# Reshaping a minibinder against a glutaredoxin domain-containing protein

The target is a glutaredoxin domain-containing protein from Gammaproteobacteria.

Target sequence: MFRKFLLIVAAGAIFQYWGDIKQFINPPPDFSQDHDGKVILYATAWCGYCAKARKLLDDHNIDYYEYDIEKSVEGHEQYKALGGRGVPVLLIKGQVIKGYSREKMLALIQ

Starting binder sequence: DLIYLFFEMIERRRRMRQEFEEMMRREFRERMRRNGDDDDAGYIEFTPEQMQMLEMMFQQDILIGKIFKLFFLLFLFFFLYQ

Modelled complex:
Amino acid sequence: MFRKFLLIVAAGAIFQYWGDIKQFINPPPDFSQDHDGKVILYATAWCGYCAKARKLLDDHNIDYYEYDIEKSVEGHEQYKALGGRGVPVLLIKGQVIKGYSREKMLALIQ
Amino acid sequence: DLIYLFFEMIERRRRMRQEFEEMMRREFRERMRRNGDDDDAGYIEFTPEQMQMLEMMFQQDILIGKIFKLFFLLFLFFFLYQ
């Protein structure tokens, strides 16, 4: 009797955490393909150079996807996989740009 | 008591995150002062210790979220079962 009850409770707990478990075990492998080849910005809310990067992209009307590496599980894992050691980090046309660089970013987005 | 300990954990996490962010903002301001305002390039690199703190805070955020989901499910279970 108690074993069947424990199995029901265990099944409920697994069902509740299933979304978290899948995302942790199988992170997305292709970062730019998930976003149709768009520029990807890995940033934080408090980063001054991240704000400069956002402004540059906005000024040139570049469509980009932004991850907050402190809040997004997917973004945090992609950031580490790209070798991120600071902020911001950008993925532009398959190239990893570590930091805000007007020259490098304009060369890649044009 | 259990609820109190949970809120204490949330408050400690919030303080640790605020302290980390303040430390990083101070480093950014100090680098801007030393190097001048170079609008063309900039990168704030984390030390290995800072990277470890960032990872620890991230794992704590995940844990807190799971605990909230557990409390919500227990509440719904008791509410629906009654």
């Amino acid at each position: 009797m108690f074993r069947k009850f424990l199995l029901i409770v265990a099944a409920g707990a697994i069902f509740q955490y299933w979304g978290d478990i899948k995302q942790f075990i199988n992170p997305p492998p292709d970062f730019s393909q998930d976003h149709d080849g768009k520029v990807i910005l890995y940033a934080t809310a408090w980063c001054g150079y991240c704000a400069k990067a956002r402004k540059l992209l906005d000024d040139h009307n570049i469509d980009y996807y932004e991850y907050d590496i402190e809040k997004s599980v997917e973004g945090h894992e992609q950031y580490k996989a790209l070798g991120g050691r600071g902020v911001p980090v950008l993925l532009i046309k398959g190239q990893v740009i570590k930091g805000y660089s007007r020259e490098k970013m304009l060369a890649l987005i044009q | 008591d259990l609820i109190y300990l949970f809120f204490e954990m949330i408050e400690r996490r919030r303080r640790m995150r605020q302290e980390f962010e303040e430390m990083m903002r101070r480093e950014f301001r100090e680098r801007m002062r030393r190097n001048g305002d170079d609008d063309d390039a900039g990168y704030i690199e984390f030390t290995p210790e800072q990277m470890q703190m960032l990872e620890m805070m991230f794992q704590q955020d995940i844990l807190i979220g799971k605990i909230f989901k557990l409390f919500f499910l227990l509440f719904l279970f008791f509410f629906l079962y009654q």

All structures and binding outcomes here are computed predictions, not measurements.

## Round 1

Problem: What does tyrosine in place of the binder's Phe28 do?

Solution: Computed binding goes up, and this becomes the working design. Both rings rest against the target's Gly48 and Tyr49 from the binder's first helix. Tyrosine adds a hydroxyl, but no new contact appears to explain the gain.

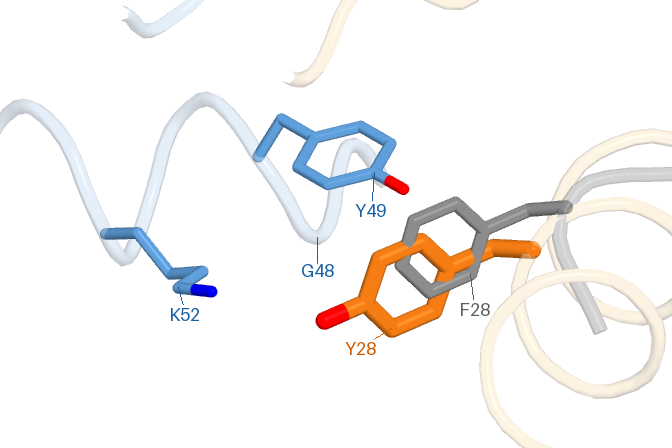
Tyrosine (orange) in place of Phe28 (gray), with the target's Gly48, Tyr49 and Lys52 in blue. Only one of the repeated predictions is pictured each time, with dashes for its possible hydrogen bonds; only those that persist from model to model count as bonds in the text.

## Round 2

Problem: In the binder's loop, what follows from leucine in place of Ile44?

Solution: Computed binding goes up, so leucine stays. Either residue touches the target's Tyr49 and forms a backbone hydrogen bond with its Val87. With the partners unchanged, the benefit may come from shape, since leucine branches farther from the backbone.

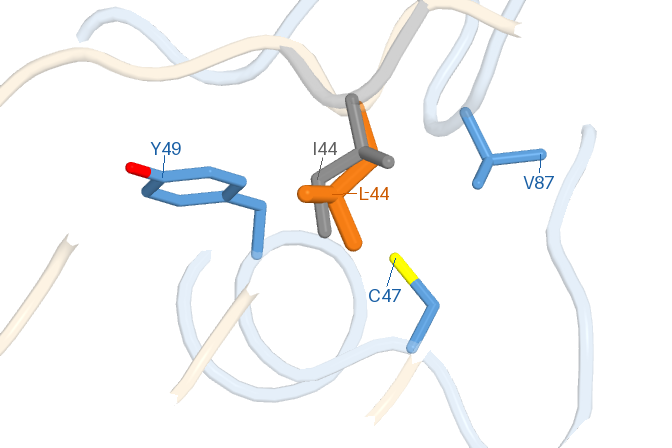
Leucine in place of Ile44, near the target's Cys47, Tyr49 and Val87.

## Round 3

Problem: How does the binder fare with tyrosine in place of Gly42, phenylalanine in place of Tyr43, isoleucine in place of Phe46 and lysine in place of Leu54?

Solution: Computed binding goes down sharply, and the set is dropped. The variant cannot be placed reliably on the target. In the working design, the three loop residues hydrogen-bond to the target's Tyr100, Arg85 and Gly86, while Leu54 touches its Glu70. Disturbing so much of the loop may be costly, but no single change can be blamed.

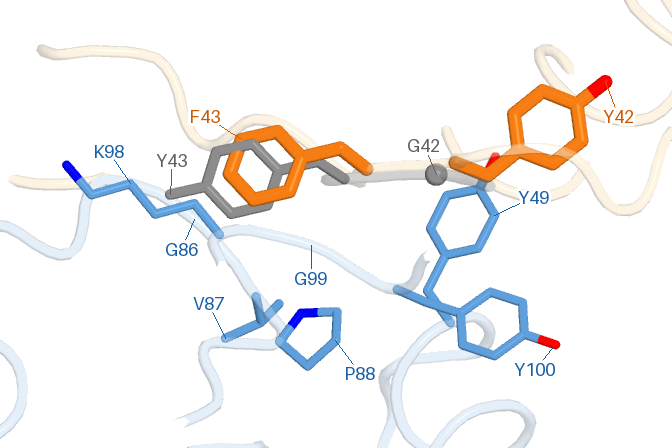
Phenylalanine in place of Tyr43 and tyrosine in place of Gly42, laid onto the earlier pose near the target's Tyr49, Val87 and Tyr100.

## Round 4

Problem: What about phenylalanine in place of Leu54, in the binder's second helix?

Solution: Computed binding goes up, and the change joins the working design. Leucine reaches only the target's Glu70, whereas phenylalanine also meets Ile69 and His76. The broader ring probably covers this patch better, even though the binder's Met51 loses touch with the target's Arg85.

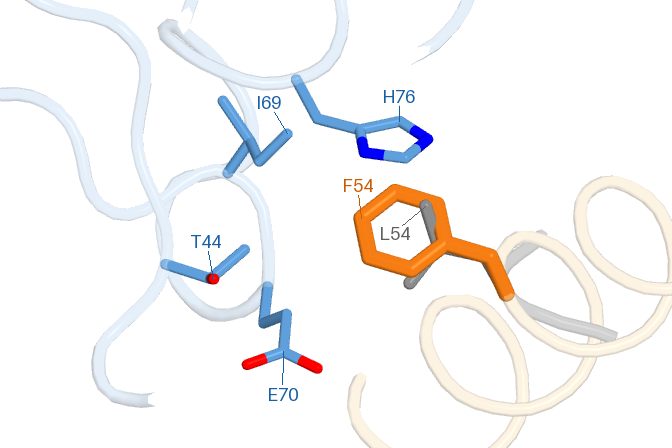
Phenylalanine in place of Leu54, among the target's Thr44, Ile69, Glu70 and His76.

## Round 5

Problem: What happens when the binder has histidine in place of Tyr28, tyrosine in place of Arg31, tyrosine in place of Asp40 and tryptophan in place of Ile62?

Solution: Computed binding goes down steeply, and none is kept. No dependable bound arrangement emerges. Before the changes, Tyr28 and Arg31 lean on the target's Tyr49, Asp40 holds its Arg102, and Ile62 grazes its Val73. Added bulk or altered packing around Tyr49 could be responsible, but the effects cannot be separated.

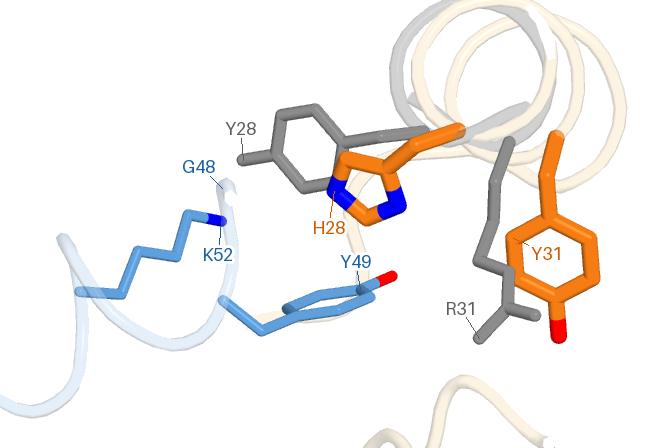
Histidine in place of Tyr28 and tyrosine in place of Arg31, laid onto the earlier pose near the target's Gly48, Tyr49 and Lys52.

## Round 6

Problem: What comes of glutamate in place of Met32, in the binder's first helix?

Solution: Computed binding holds about level, and methionine stays. Methionine only brushes the target's Tyr49 and Lys52. Glutamate forms a salt bridge with that lysine, while the binder's Ala41 loses contact with the target's Ser101. A new charge pair need not pay, perhaps because both charges must give up water.

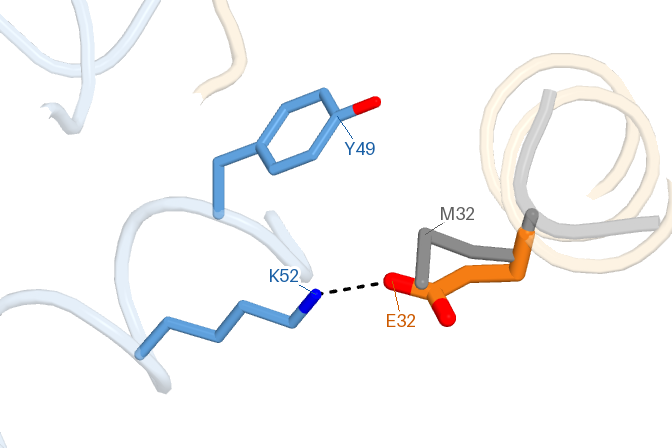
Glutamate in place of Met32, beside the target's Tyr49 and Lys52.

## Round 7

Problem: Does leucine in place of the binder's Phe7 matter?

Solution: Computed binding hardly moves, and the working design stands. Neither side chain, early in the first helix, makes lasting contact with the target, which likely explains the indifference.

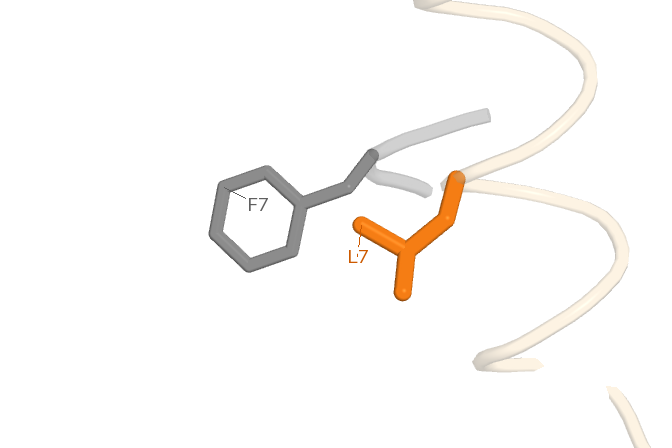
Leucine in place of Phe7, with no target residue close enough to draw.

## Round 8

Problem: How does the binder's loop respond to glutamate in place of Tyr43?

Solution: Computed binding goes down a long way, so tyrosine remains. Tyrosine hydrogen-bonds to the backbone of the target's Arg85 and Gly86 and lies across Gly86, Val87, Lys98 and Gly99. Glutamate keeps the Gly86 bond and touches only the glycines. The binder's Met51 regains the target's Arg85, but that seems a poor substitute for the ring's broad coverage.

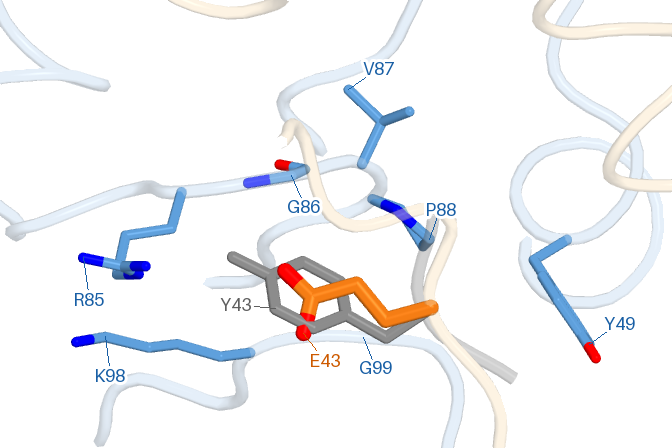
Glutamate in place of Tyr43, with the old binder laid onto the new pose, near the target's Arg85, Gly86, Val87, Lys98 and Gly99.

## Round 9

Problem: What is the effect of methionine in place of the binder's Leu44?

Solution: Computed binding is essentially unchanged, and leucine stays. Methionine preserves the contact with the target's Tyr49 and the backbone bond to its Val87. A flexible, nonpolar chain of similar size apparently does the same job.

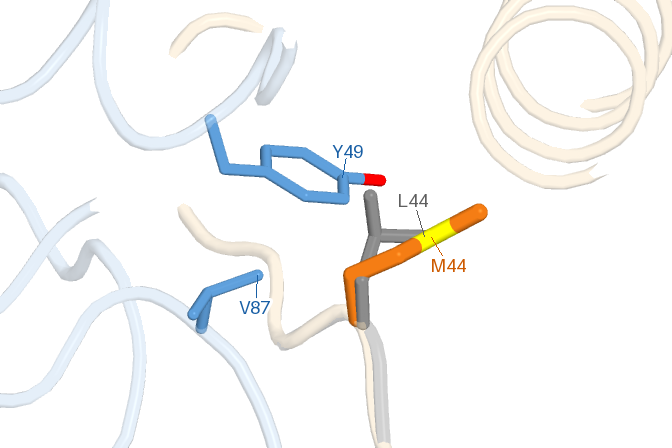
Methionine in place of Leu44, by the target's Tyr49 and Val87.

## Round 10

Problem: What happens with alanine in place of Gly42 in the binder's loop?

Solution: Computed binding goes down, and glycine is retained. The backbone bond to the target's Tyr100 survives, and the added methyl touches its Tyr49 and Tyr100. The binder's Asp37 gains a salt bridge to the target's Lys52, but its Asp40 loses a backbone bond to Arg102, and its Ala41 and Phe46 part from Ser101 and Val87. Even a methyl seems to unseat the loop.

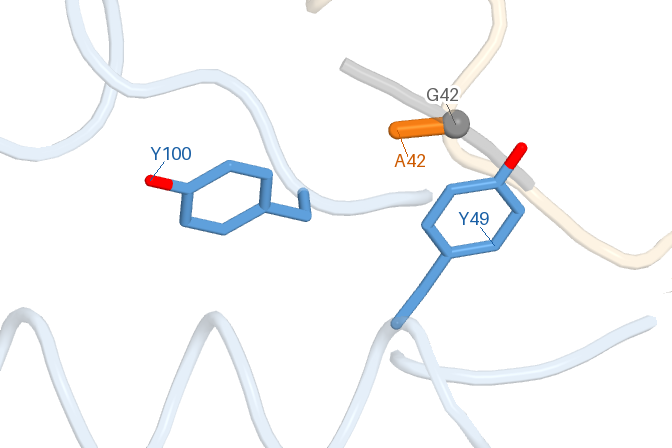
Alanine in place of Gly42, with the old binder laid onto the new pose, near the target's Tyr49 and Tyr100.

## Round 11

Problem: How does the binder do with glutamine in place of Arg31, glutamate in place of Met32, tryptophan in place of Asp61 and methionine in place of Leu74?

Solution: Computed binding goes up, and all four enter the working design. Gln31 hydrogen-bonds to the target's Tyr49, which arginine simply rested against. Glu32 also bonds to that tyrosine and pairs with the target's Lys52. Where Asp61 skimmed the target's Glu70, tryptophan lies against Lys71 and bonds to its backbone. Position 74 remains out of steady contact.

Elsewhere, the binder's Asp40 and Phe54 gain the target's Tyr100 and Thr44 respectively, while its Glu45 loses a salt bridge to Arg85. Glutamate alone made little difference in round 6, so the credit belongs to the set.

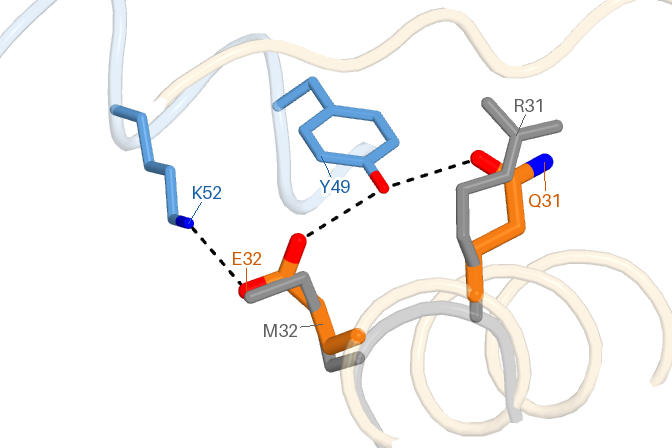
Glutamate in place of Met32 and glutamine in place of Arg31, with the old binder laid onto the new pose, beside the target's Tyr49 and Lys52.

## Round 12

Problem: What does leucine in place of the binder's Phe71 bring?

Solution: Computed binding stays about the same, so the change is set aside. This second-helix position has no persistent partner on the target with either residue.

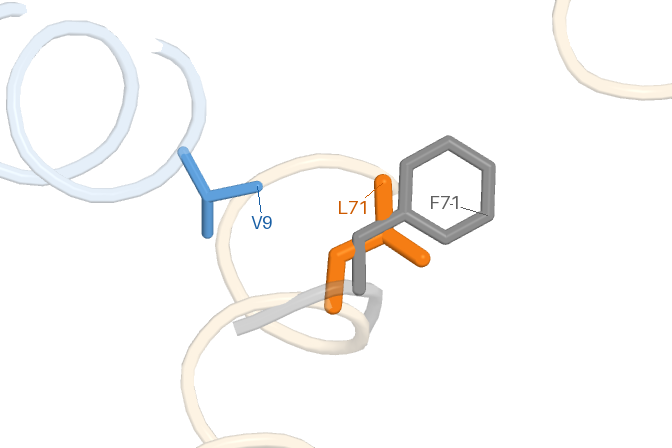
Leucine in place of Phe71, with the old binder laid onto the new pose, near the target's Val9.

## Round 13

Problem: And serine in place of the binder's Thr47?

Solution: Computed binding is much as before, and threonine remains. Although it sits in the same loop as Phe46, neither residue steadily engages the target, so the lost methyl probably has no role there.

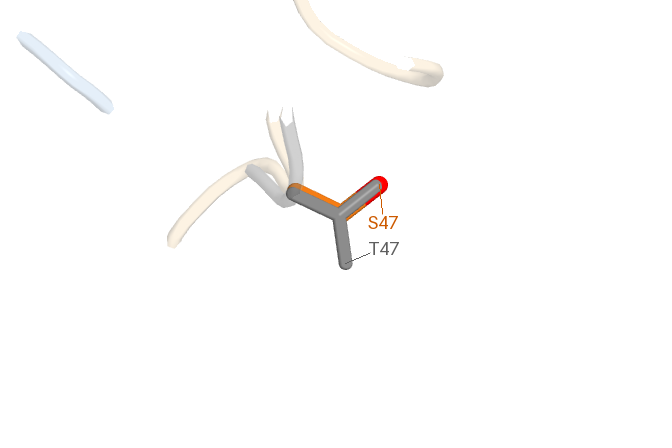
Serine in place of Thr47, with the old binder laid onto the new pose and no target residue close enough to draw.

## Round 14

Problem: What results from glutamine in place of Glu21, in the binder's first helix?

Solution: Computed binding shows no clear shift, and glutamate stays. Both residues touch the target's Trp46. Glutamine removes a negative charge near the target's Glu70, but the binder's Arg25 loses contact with Trp46. The effects may cancel, or the repulsion may be mild.

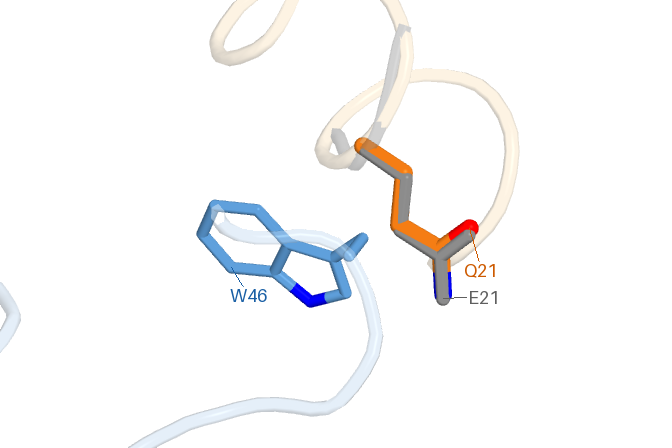
Glutamine in place of Glu21, against the target's Trp46.

## Round 15

Problem: How does tryptophan in place of the binder's Gly42 turn out?

Solution: Computed binding goes down heavily, so glycine stays. Tryptophan keeps the backbone bond to the target's Tyr100 and presses against its Tyr49 and Tyr100. The binder's Asp39 and Glu45 pick up the target's Arg102 and Arg85, but its Glu32 loses Tyr49 and its Asp40 loses a hydrogen bond to Tyr100. Together with the alanine result, this suggests crowding that worsens with size.

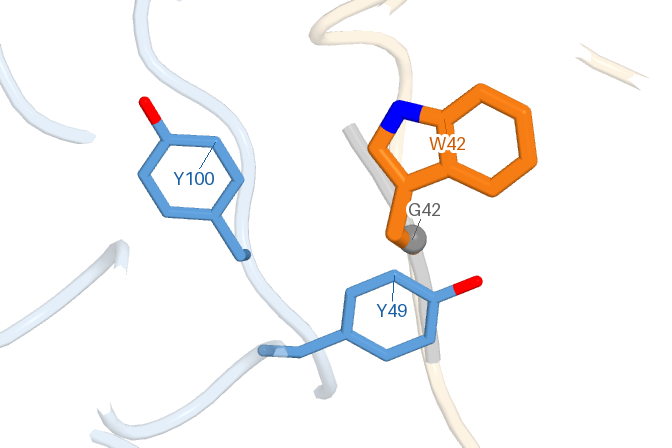
Tryptophan in place of Gly42, by the target's Tyr49 and Tyr100.

## Round 16

Problem: What follows from glutamate in place of Asp40 in the binder's loop?

Solution: Computed binding remains roughly even, and aspartate is kept. Aspartate engages the target's Lys52, Tyr100 and Arg102, whereas glutamate retains only the backbone bond to Arg102. The binder's Glu32 also loses the target's Tyr49. Neighbors may compensate, as the binder's Asp39 takes up the salt bridge to Lys52 and its Gln31 settles against Tyr49.

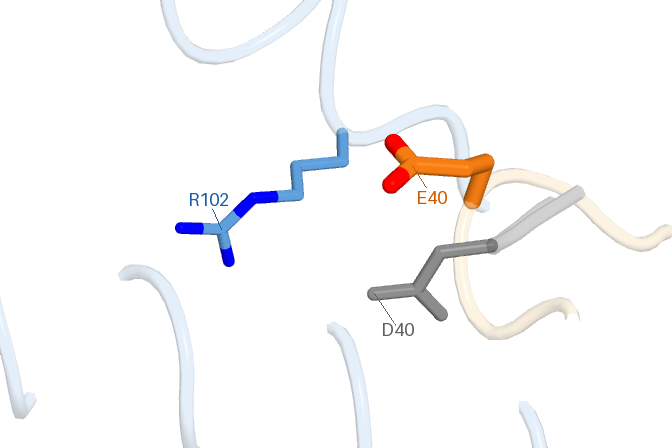
Glutamate in place of Asp40, with the old binder laid onto the new pose, beside the target's Arg102.

## Round 17

Problem: What does tyrosine in place of the binder's Leu44 do?

Solution: Computed binding goes down markedly, and leucine remains. Tyrosine keeps the same partners, the target's Tyr49 and Val87. However, the binder's Glu32 loses its hold on Tyr49, even as its Gln31 leans against that ring. Since leucine and methionine both serve here, tyrosine is plausibly too bulky or rigid.

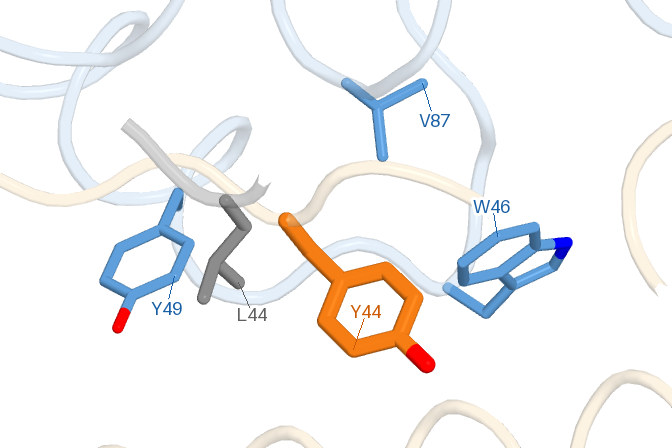
Tyrosine in place of Leu44, near the target's Trp46, Tyr49 and Val87.

## Round 18

Problem: How does the binder's loop take histidine in place of Phe46?

Solution: Computed binding goes down, and phenylalanine stays. Histidine keeps the backbone bond to the target's Arg85 and touches Arg85 and Gly86, but misses the nonpolar Trp46 and Val87 that phenylalanine reaches. The binder's Glu45 regains its salt bridge to Arg85, while its Glu32 and Phe54 lose packing against the target's Tyr49 and Thr44. The smaller, more polar ring probably suits this hydrophobic spot less well.

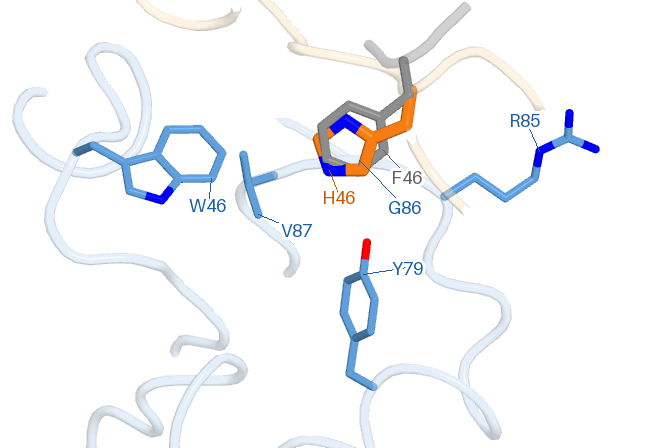
Histidine in place of Phe46, among the target's Trp46, Tyr79, Arg85, Gly86 and Val87.

## What the predictions favor

The best design comes from round 11 and carries Tyr28, Gln31, Glu32, Leu44, Phe54, Trp61 and Met74. Its computed binding is far above that of the starting binder, and its interface is predicted with confidence.

Final binder sequence: DLIYLFFEMIERRRRMRQEFEEMMRREYREQERRNGDDDDAGYLEFTPEQMQMFEMMFQQWILIGKIFKLFFLMFLFFFLYQ

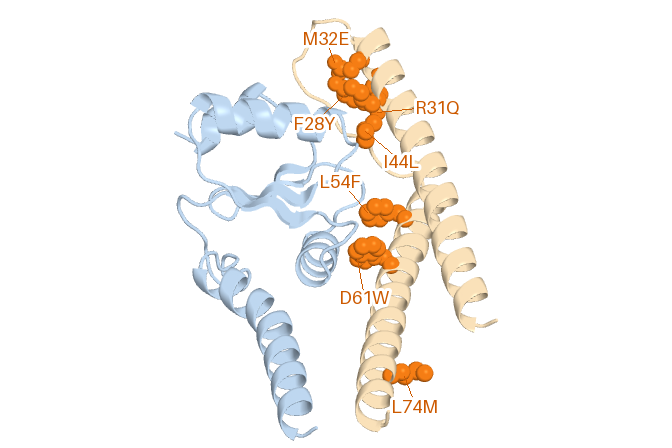
The final complex, with the target pale blue, the binder pale orange and side chains that differ from the start as orange spheres.

The predictions favor a binder loop whose backbone hydrogen-bonds to the target's Arg85, Val87, Tyr100 and Arg102. That loop does best with glycine at 42, tyrosine at 43, leucine or methionine at 44 and phenylalanine at 46.

On the binder's helices, they favor tyrosine at 28 against the target's Gly48 and Tyr49, and phenylalanine at 54 against its Ile69, Glu70 and His76. Polar residues at binder positions 31 and 32 and tryptophan at 61 are supported only as part of a group.

The changes to avoid are a side chain at binder position 42, a bulky ring at 44, and a smaller polar residue at 43 or 46. An extra salt bridge or a conservative swap away from the interface does little for computed binding by itself.